A tyrosine on one strand of our target, a BrnT family toxin from an Acidobacteriota bacterium, met the starting nanobody in two ways, through side-chain packing and through a backbone hydrogen bond. Every structure and outcome here came from computation, and none was measured in an experiment.

The target was: MEFEWDENKNVANIKNHDGISFEKAVKAFDDDLAIPFEDLEHSDENETRYGLIEMCETSLVFVSFTFRGENCRIISARKASRKMEKIYADND

The starting binder was: QVQLQESGGGLVQAGGSLRLSCVASGRSLSGDPVVWFRQAPGKERKFVAAILRRSIFYAESVKGRFTISRDNAKNTVHLQMNSLKPEDTAVYYCHSLRLRYGESYWGKGTQVTVSS

The two are predicted to dock like this:
């Protein structure tokens, strides 16, 4: 499985979301106490979007992604909300 | 050196069940992402299910019918496949990732054939 993304979206994500790059977000897929979500708000009949709450370096991050063929496509990565932080803390 | 070996494939009638196993040797899979893909003849490999340490993801086409699980004691990941359909016919591959080390491993695949 390879990770893919739109580089323009990666550049915008770094600018708009606290310097979080998709490269860094992918590194947190490995193990840790990540918590999965299905992103029903942004899913449609043609594409299921998934979310992962993960510790990325020293920040808790929510990563949105989908699967296309044998690839994992990263859509966005941003600092976790207070609600997400609580979910993550209660799970550990 | 990690080696992955799938087993449990075969011929089954529609509505039937199969349990696939992916066994690793040479290193423990504990905590590593493991992903099942499938490839029908003449098609690209497509995502089926993934298991991370605590997170599980399914393709929409198999959700509710397939269950991925991990047995760390046996260094094995399973794919329980229920309510099988002819469109599930494919070679099923397990794939292990070690993103920290830039490593990836593929099994040789196991054939699943679902007859109507």
């Amino acid at each position: 499985m390879e990770f893919e993304w739109d580089e323009n979206k990666n550049v915008a994500n770094i600018k708009n979301h606290d310097g979080i790059s998709f490269e860094k977000a992918v590194k947190a897929f490995d193990d840790d106490l990540a918590i999965p979500f299905e992103d029903l708000e942004h899913s449609d009949e043609n594409e299921t979007r998934y979310g992962l709450i993960e510790m990325c370096e020293t920040s808790l991050v929510f990563v949105s992604f989908t699967f296309r063929g044998e690839n994992c496509r990263i859509i966005s990565a941003r600092k976790a909300s207070r609600k997400m932080e609580k979910i993550y803390a209660d799970n550990d | 050196q990690v080696q992955l070996q799938e087993s449990g494939g075969g011929l089954v009638q529609a509505g039937g069940s199969l349990r696939l196993s992916c066994v690793a040797s040479g290193r423990s899979l504990s905590g590593d992402p493991v992903v099942w893909f499938r490839q029908a003849p003449g098609k690209e490999r497509k995502f089926v299910a993934a298991i991370l340490r605590r997170s599980i993801f399914y393709a929409e086409s198999v959700k509710g019918r397939f269950t991925i699980s991990r047995d760390n004691a046996k260094n094995t990941v399973h794919l329980q496949m229920n309510s099988l359909k002819p469109e599930d016919t494919a070679v099923y591959y397990c794939h292990s990732l070690r993103l920290r080390y830039g490593e990836s491993y593929w099994g040789k695949g196991t054939q699943v054939t679902v007859s109507s």

Numbering runs sequentially along each chain, with no antibody scheme. That tyrosine was Tyr50, and the binder's CDR2 covered it along with target Pro36 and Phe65. CDR3 reached target Phe3, Phe29 and Asp30, while the framework met Met1, Phe67 and Glu70. Each round began from the best design so far, which we'll call the baseline.

## Round 1: L52I, R54L, L99Y

Binder Leu52 grazed the target's Phe29 and Leu52, Arg54 rested on target Leu33, and Leu99 lay against target Phe3, Phe29 and Asp30. Checked in silico, the trio looked like a downgrade. No reliable binding pose emerged, so no single mutation could be blamed.

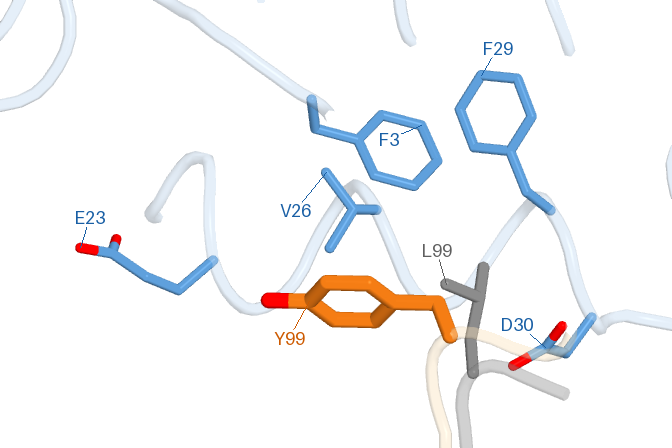
L99Y is shown near target Phe3, Phe29 and Asp30, with the old side chain gray, the new one orange and target residues blue. The close-ups each come from a single predicted structure, whose polar contacts are dashed; the text follows the consensus of the predictions, so the two can differ.

## Round 2: L52P, F57Y

The binder's lightly engaged Leu52 changed alongside Phe57, which covered target Pro36, Tyr50 and Phe65. The predicted interface was worse than the baseline's, and its geometry was uncertain. Proline may have distorted CDR2, or the added hydroxyl may have suited that greasy patch poorly.

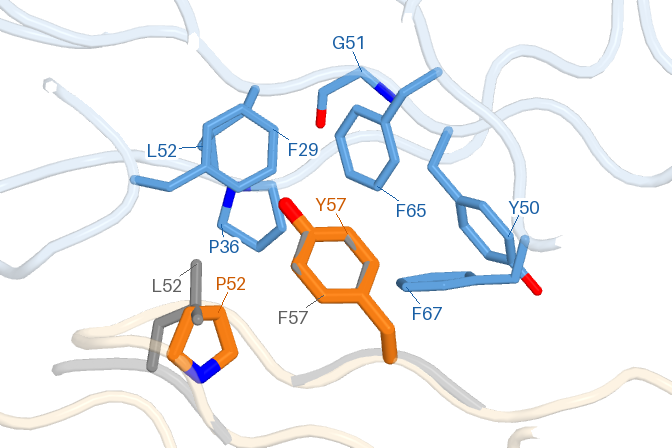
F57Y and L52P are overlaid on the earlier pose, near target Pro36, Tyr50 and Phe65.

## Round 3: V35F

Binder Val35 touched the target's Met1. Now, when it came to phenylalanine here, predicted binding got worse. There was no dependable pose, but the ring may simply have needed more room than the valine.

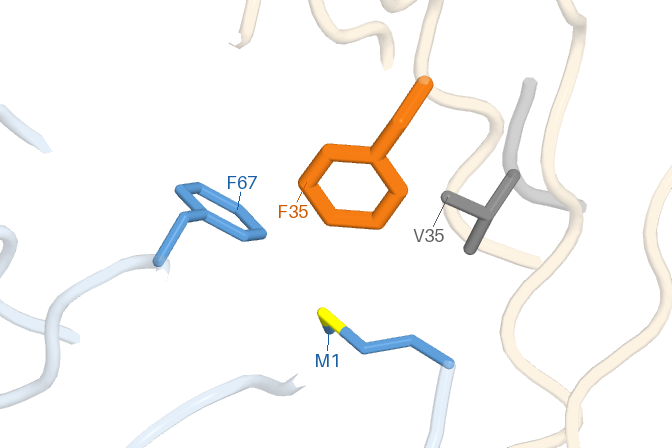
V35F appears beside target Met1 and Phe67.

## Round 4: L99G, R100G

Binder Leu99 sat against target Phe3, Phe29 and Asp30, and Arg100 formed a salt bridge with that aspartate. In the modelling, the double glycine looked like a step down, with no settled placement. Lost side-chain contacts or a floppier CDR3 could account for it.

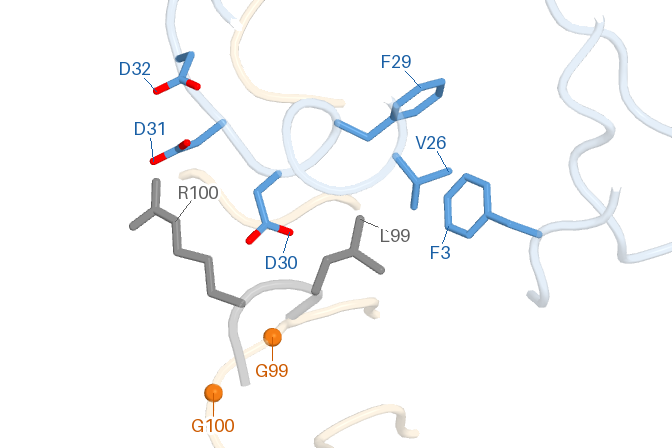
L99G and R100G are overlaid on the earlier pose, near target Phe3, Phe29 and Asp30.

## Round 5: R98W

Binder Arg98, in CDR3, had no consistent partner on the target. With tryptophan there, the computed interface fell below the baseline's. The variant could not be placed reliably, and the contacts offered no explanation.

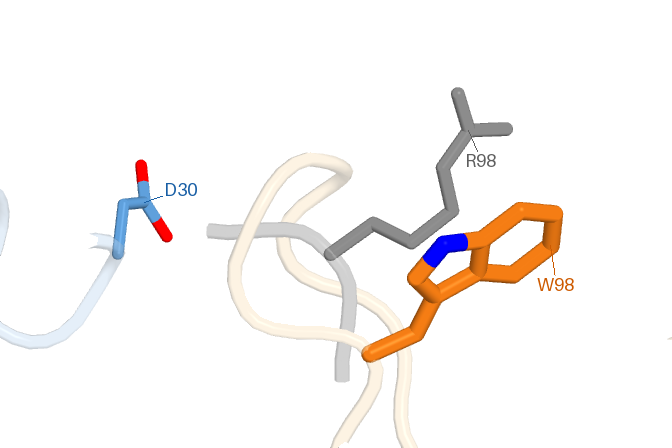
R98W appears beside target Asp30.

## Round 6: P33R, Y58F

Binder Pro33 brushed target Asp30, while Tyr58 hydrogen-bonded through its backbone to target Tyr50. For this pair, predicted binding weakened and the pose was unclear. Phenylalanine offers the same backbone groups, so that bond gave no obvious reason.

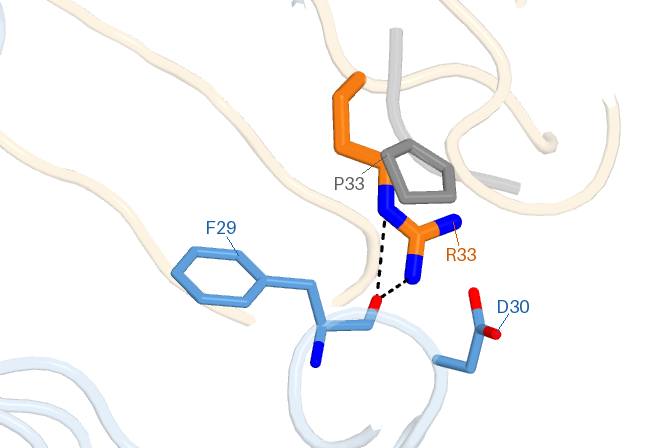
P33R is shown with target Phe29 and Asp30.

## Round 7: R100Y

This time binder Arg100, the salt-bridge partner of target Asp30, changed alone. Checked computationally, tyrosine looked like a downgrade and gave no trustworthy pose. Perhaps the ring fitted poorly beside the aspartate, though this mutation could not separate shape from charge.

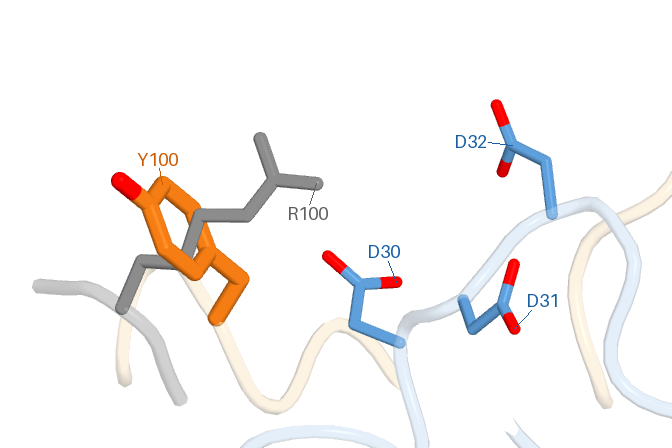
R100Y is shown with target Asp30, Asp31 and Asp32.

## Round 8: G31V, D32R, R54Y

The binder's Gly31 and Asp32 made no lasting contact, and its Arg54 leaned on target Leu33. The modelled interface came out poorer than the baseline's. With the placement uncertain and two loops altered, the cause stayed open.

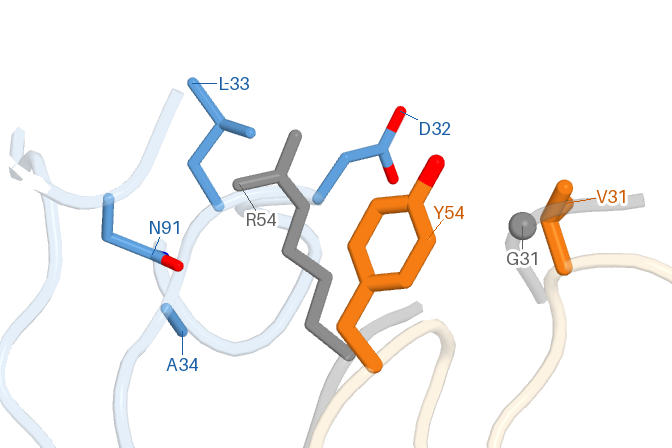
R54Y and G31V appear with target Asp32, Leu33 and Ala34.

## Round 9: H95I

Binder His95 pressed against target Met1 and hydrogen-bonded to its backbone. When it came to isoleucine, expected binding dropped, and no clear pose remained. Isoleucine's side chain cannot make that bond, which plausibly mattered.

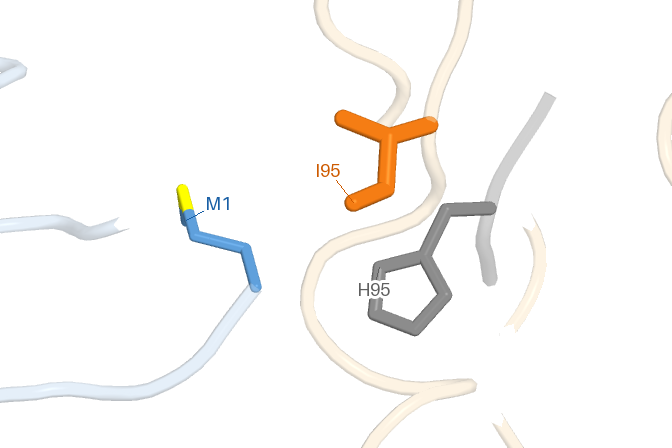
H95I appears beside target Met1.

## Round 10: P33I, F57L, R100S

Binder Pro33 skimmed target Asp30, Arg100 paired with that same aspartate, and Phe57 covered target Pro36, Tyr50 and Phe65. In silico, this looked like a large upgrade, and all three mutations entered the baseline.

Leu57 now nestled against target Tyr50, Phe65 and Phe67. Ile33 just reached target Phe29, Ser100 only grazed Asp30, and binder Leu97 shifted from target Met1 to Phe3. Leucine may have fitted the aromatic patch more comfortably, but the credit belonged to the set. The salt bridge from position 100 was evidently dispensable in this combination.

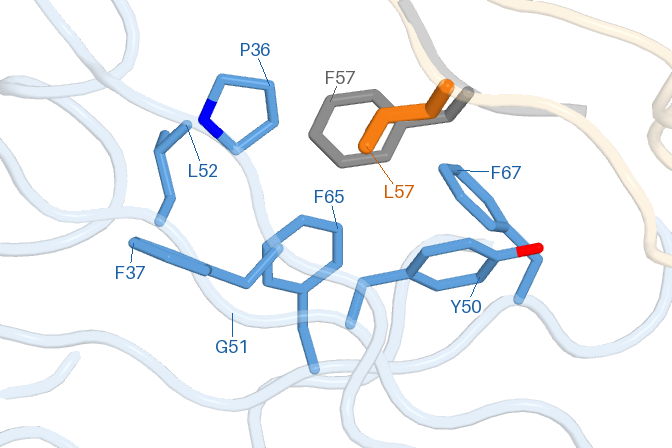
F57L is shown among target Pro36, Tyr50, Phe65 and Phe67.

## Round 11: S55G

Binder Ser55 hydrogen-bonded to the backbone of target Ala34 and touched Pro36. The predicted interface with glycine was far better than the baseline's, and the mutation was kept.

Gly55 itself scarcely met Pro36, but binder Leu52 now settled onto that proline, Ile33 onto target Phe29, and Arg45 gained a backbone-to-backbone hydrogen bond with target Glu70. Binder Val35, Arg53 and Arg54 lost contacts with target Met1, Asp30 and Asp32, respectively. Glycine's small size and backbone freedom probably let the binder reseat itself.

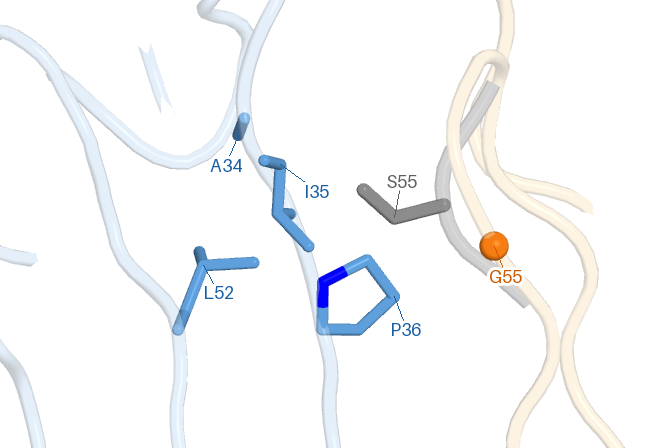
S55G is shown near target Ala34, Ile35 and Pro36.

## Round 12: G55E

Binder Gly55 lay just within reach of target Pro36. Now, with glutamate there, predicted binding got far worse, and the pose became unreliable. Since glycine had also beaten serine, this spot seemed to need minimal bulk or an unusually flexible backbone.

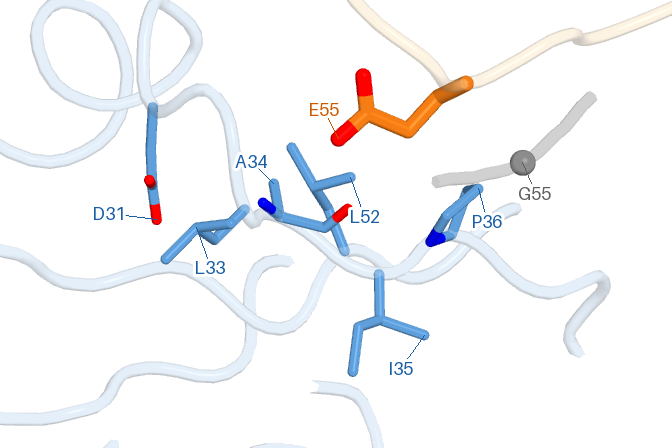
G55E is shown near target Leu33, Ala34 and Pro36.

## Round 13: L57Y, L99Q, S100G

By now binder Leu57 contacted target Pro36, Phe37, Tyr50 and Phe65. Leu99 met target Phe3 and Val26, and both its backbone and Ser100 hydrogen-bonded to target Asp30. Computationally, these mutations looked like a steep downgrade, without a credible pose. Polar groups on hydrophobic patches, or the loss of serine's hydroxyl, might have been responsible.

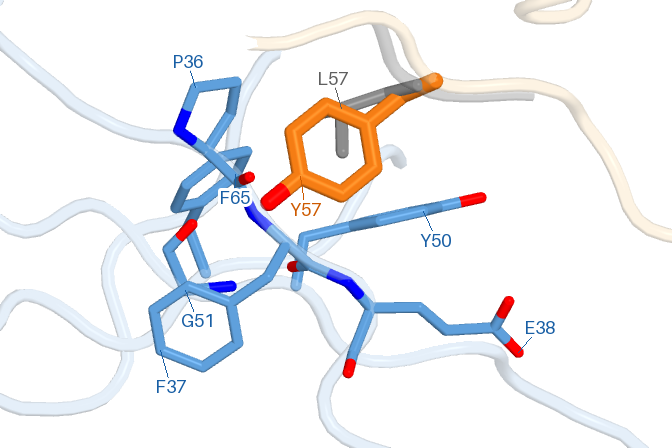
L57Y is overlaid on the earlier pose, near target Pro36, Phe37, Tyr50 and Phe65.

## Round 14: I56V, L57H

Binder Ile56 only brushed target Pro36, whereas Leu57 sat in the hydrophobic cluster around target Tyr50. The computed interface was much worse than the baseline's, and its arrangement was doubtful. The more polar histidine was the likelier culprit, although it was not tested alone.

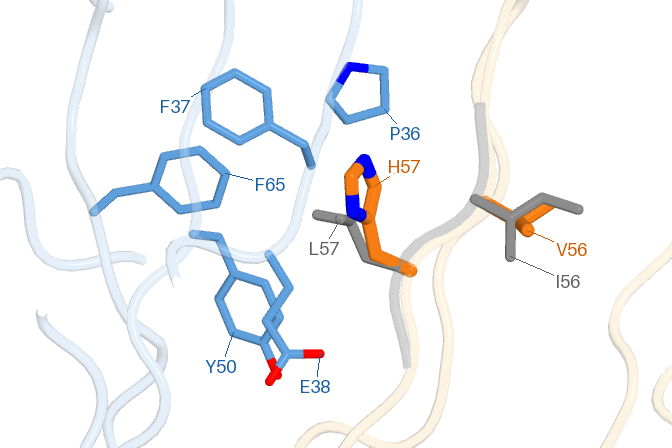
L57H and I56V are overlaid on the earlier pose, near target Pro36, Tyr50 and Phe65.

## Round 15: L52F, L99A

Binder Leu52 rested on target Pro36, while Leu99 touched target Phe3 and Val26 and bonded through its backbone to Asp30. When it came to this pair, predicted binding improved, and both mutations joined the baseline.

Phe52 spanned the target's Pro36 and Leu52, and Ala99 retained the Phe3 contact. Binder Ile33 gained packing against target Asp30 as Ser100 lost it, and Arg98 gave up a salt bridge to target Asp32. The ring may have filled spare space, or alanine may have eased the fit of CDR3.

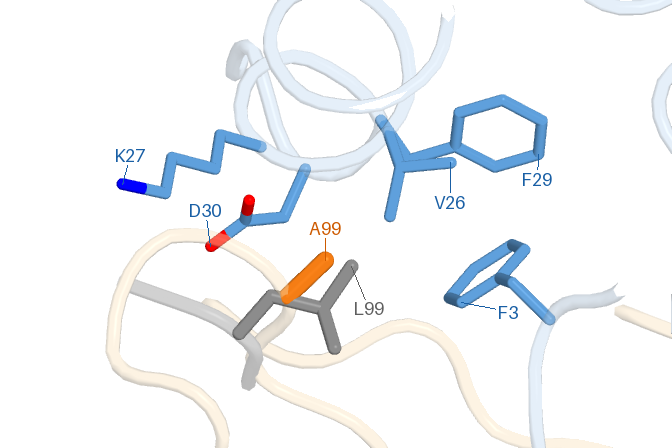
L99A appears with target Phe3, Val26 and Asp30.

## Round 16: R54G, L57V

Binder Arg54 hydrogen-bonded to the backbones of target Leu33, Tyr88 and Asp90 and lay along Leu33 and Ile35. Leu57 still covered target Pro36, Phe37, Tyr50 and Phe65. Checked in silico, the pair looked like a downgrade and was dropped.

Gly54 made a backbone hydrogen bond to target Ala34, and Ala99 gained one to target Asp30, but Val57 no longer reached Phe65. The new bonds probably could not repay what the shorter side chains had lost.

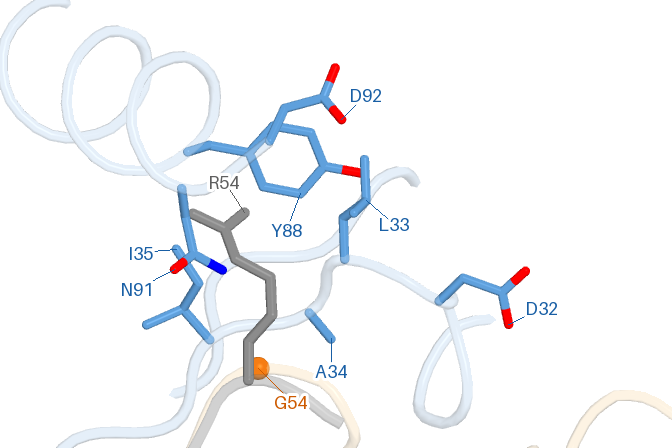
R54G appears with target Leu33, Ala34, Ile35 and Tyr88.

## What the predictions favored

The best design came from round 15 and carried P33I, L52F, S55G, F57L, L99A and R100S. It had a confidently modelled interface and was predicted to bind far better than the start.

Its sequence was: QVQLQESGGGLVQAGGSLRLSCVASGRSLSGDIVVWFRQAPGKERKFVAAIFRRGILYAESVKGRFTISRDNAKNTVHLQMNSLKPEDTAVYYCHSLRASYGESYWGKGTQVTVSS

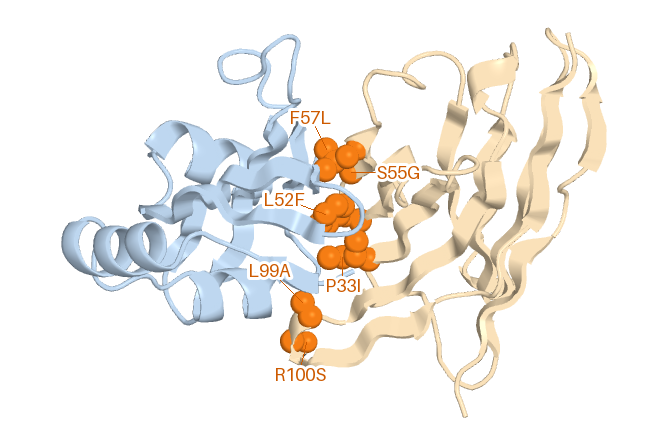
The whole final complex is shown with the target pale blue, the binder pale orange and side chains that differ from the start as orange spheres.

So what did this target want? The predictions favored hydrophobic cover for its Pro36, Leu52, Tyr50 and Phe65, supplied by binder Phe52 and Leu57, with Arg54 bonding to the target's backbone. The clearest single preference was glycine at binder position 55, since the other gains came in groups.

Elsewhere, the favored binder placed nonpolar Leu97 and Ala99 on target Phe3, and Ile33 on target Phe29. Its Arg98 and Ser100 gave target Asp30 charged and polar partners, and His95 bonded to target Met1. Framework Phe37, Arg45 and Phe47 extended the interface toward target Glu70 and Phe67.

The predictions argued against binder mutations V35F, G55E, H95I, R98W and R100Y, each tested alone. More tentatively, because other mutations came with them, they disfavored tyrosine, histidine or valine at position 57, glycine at 99 or 100, and replacing Arg54.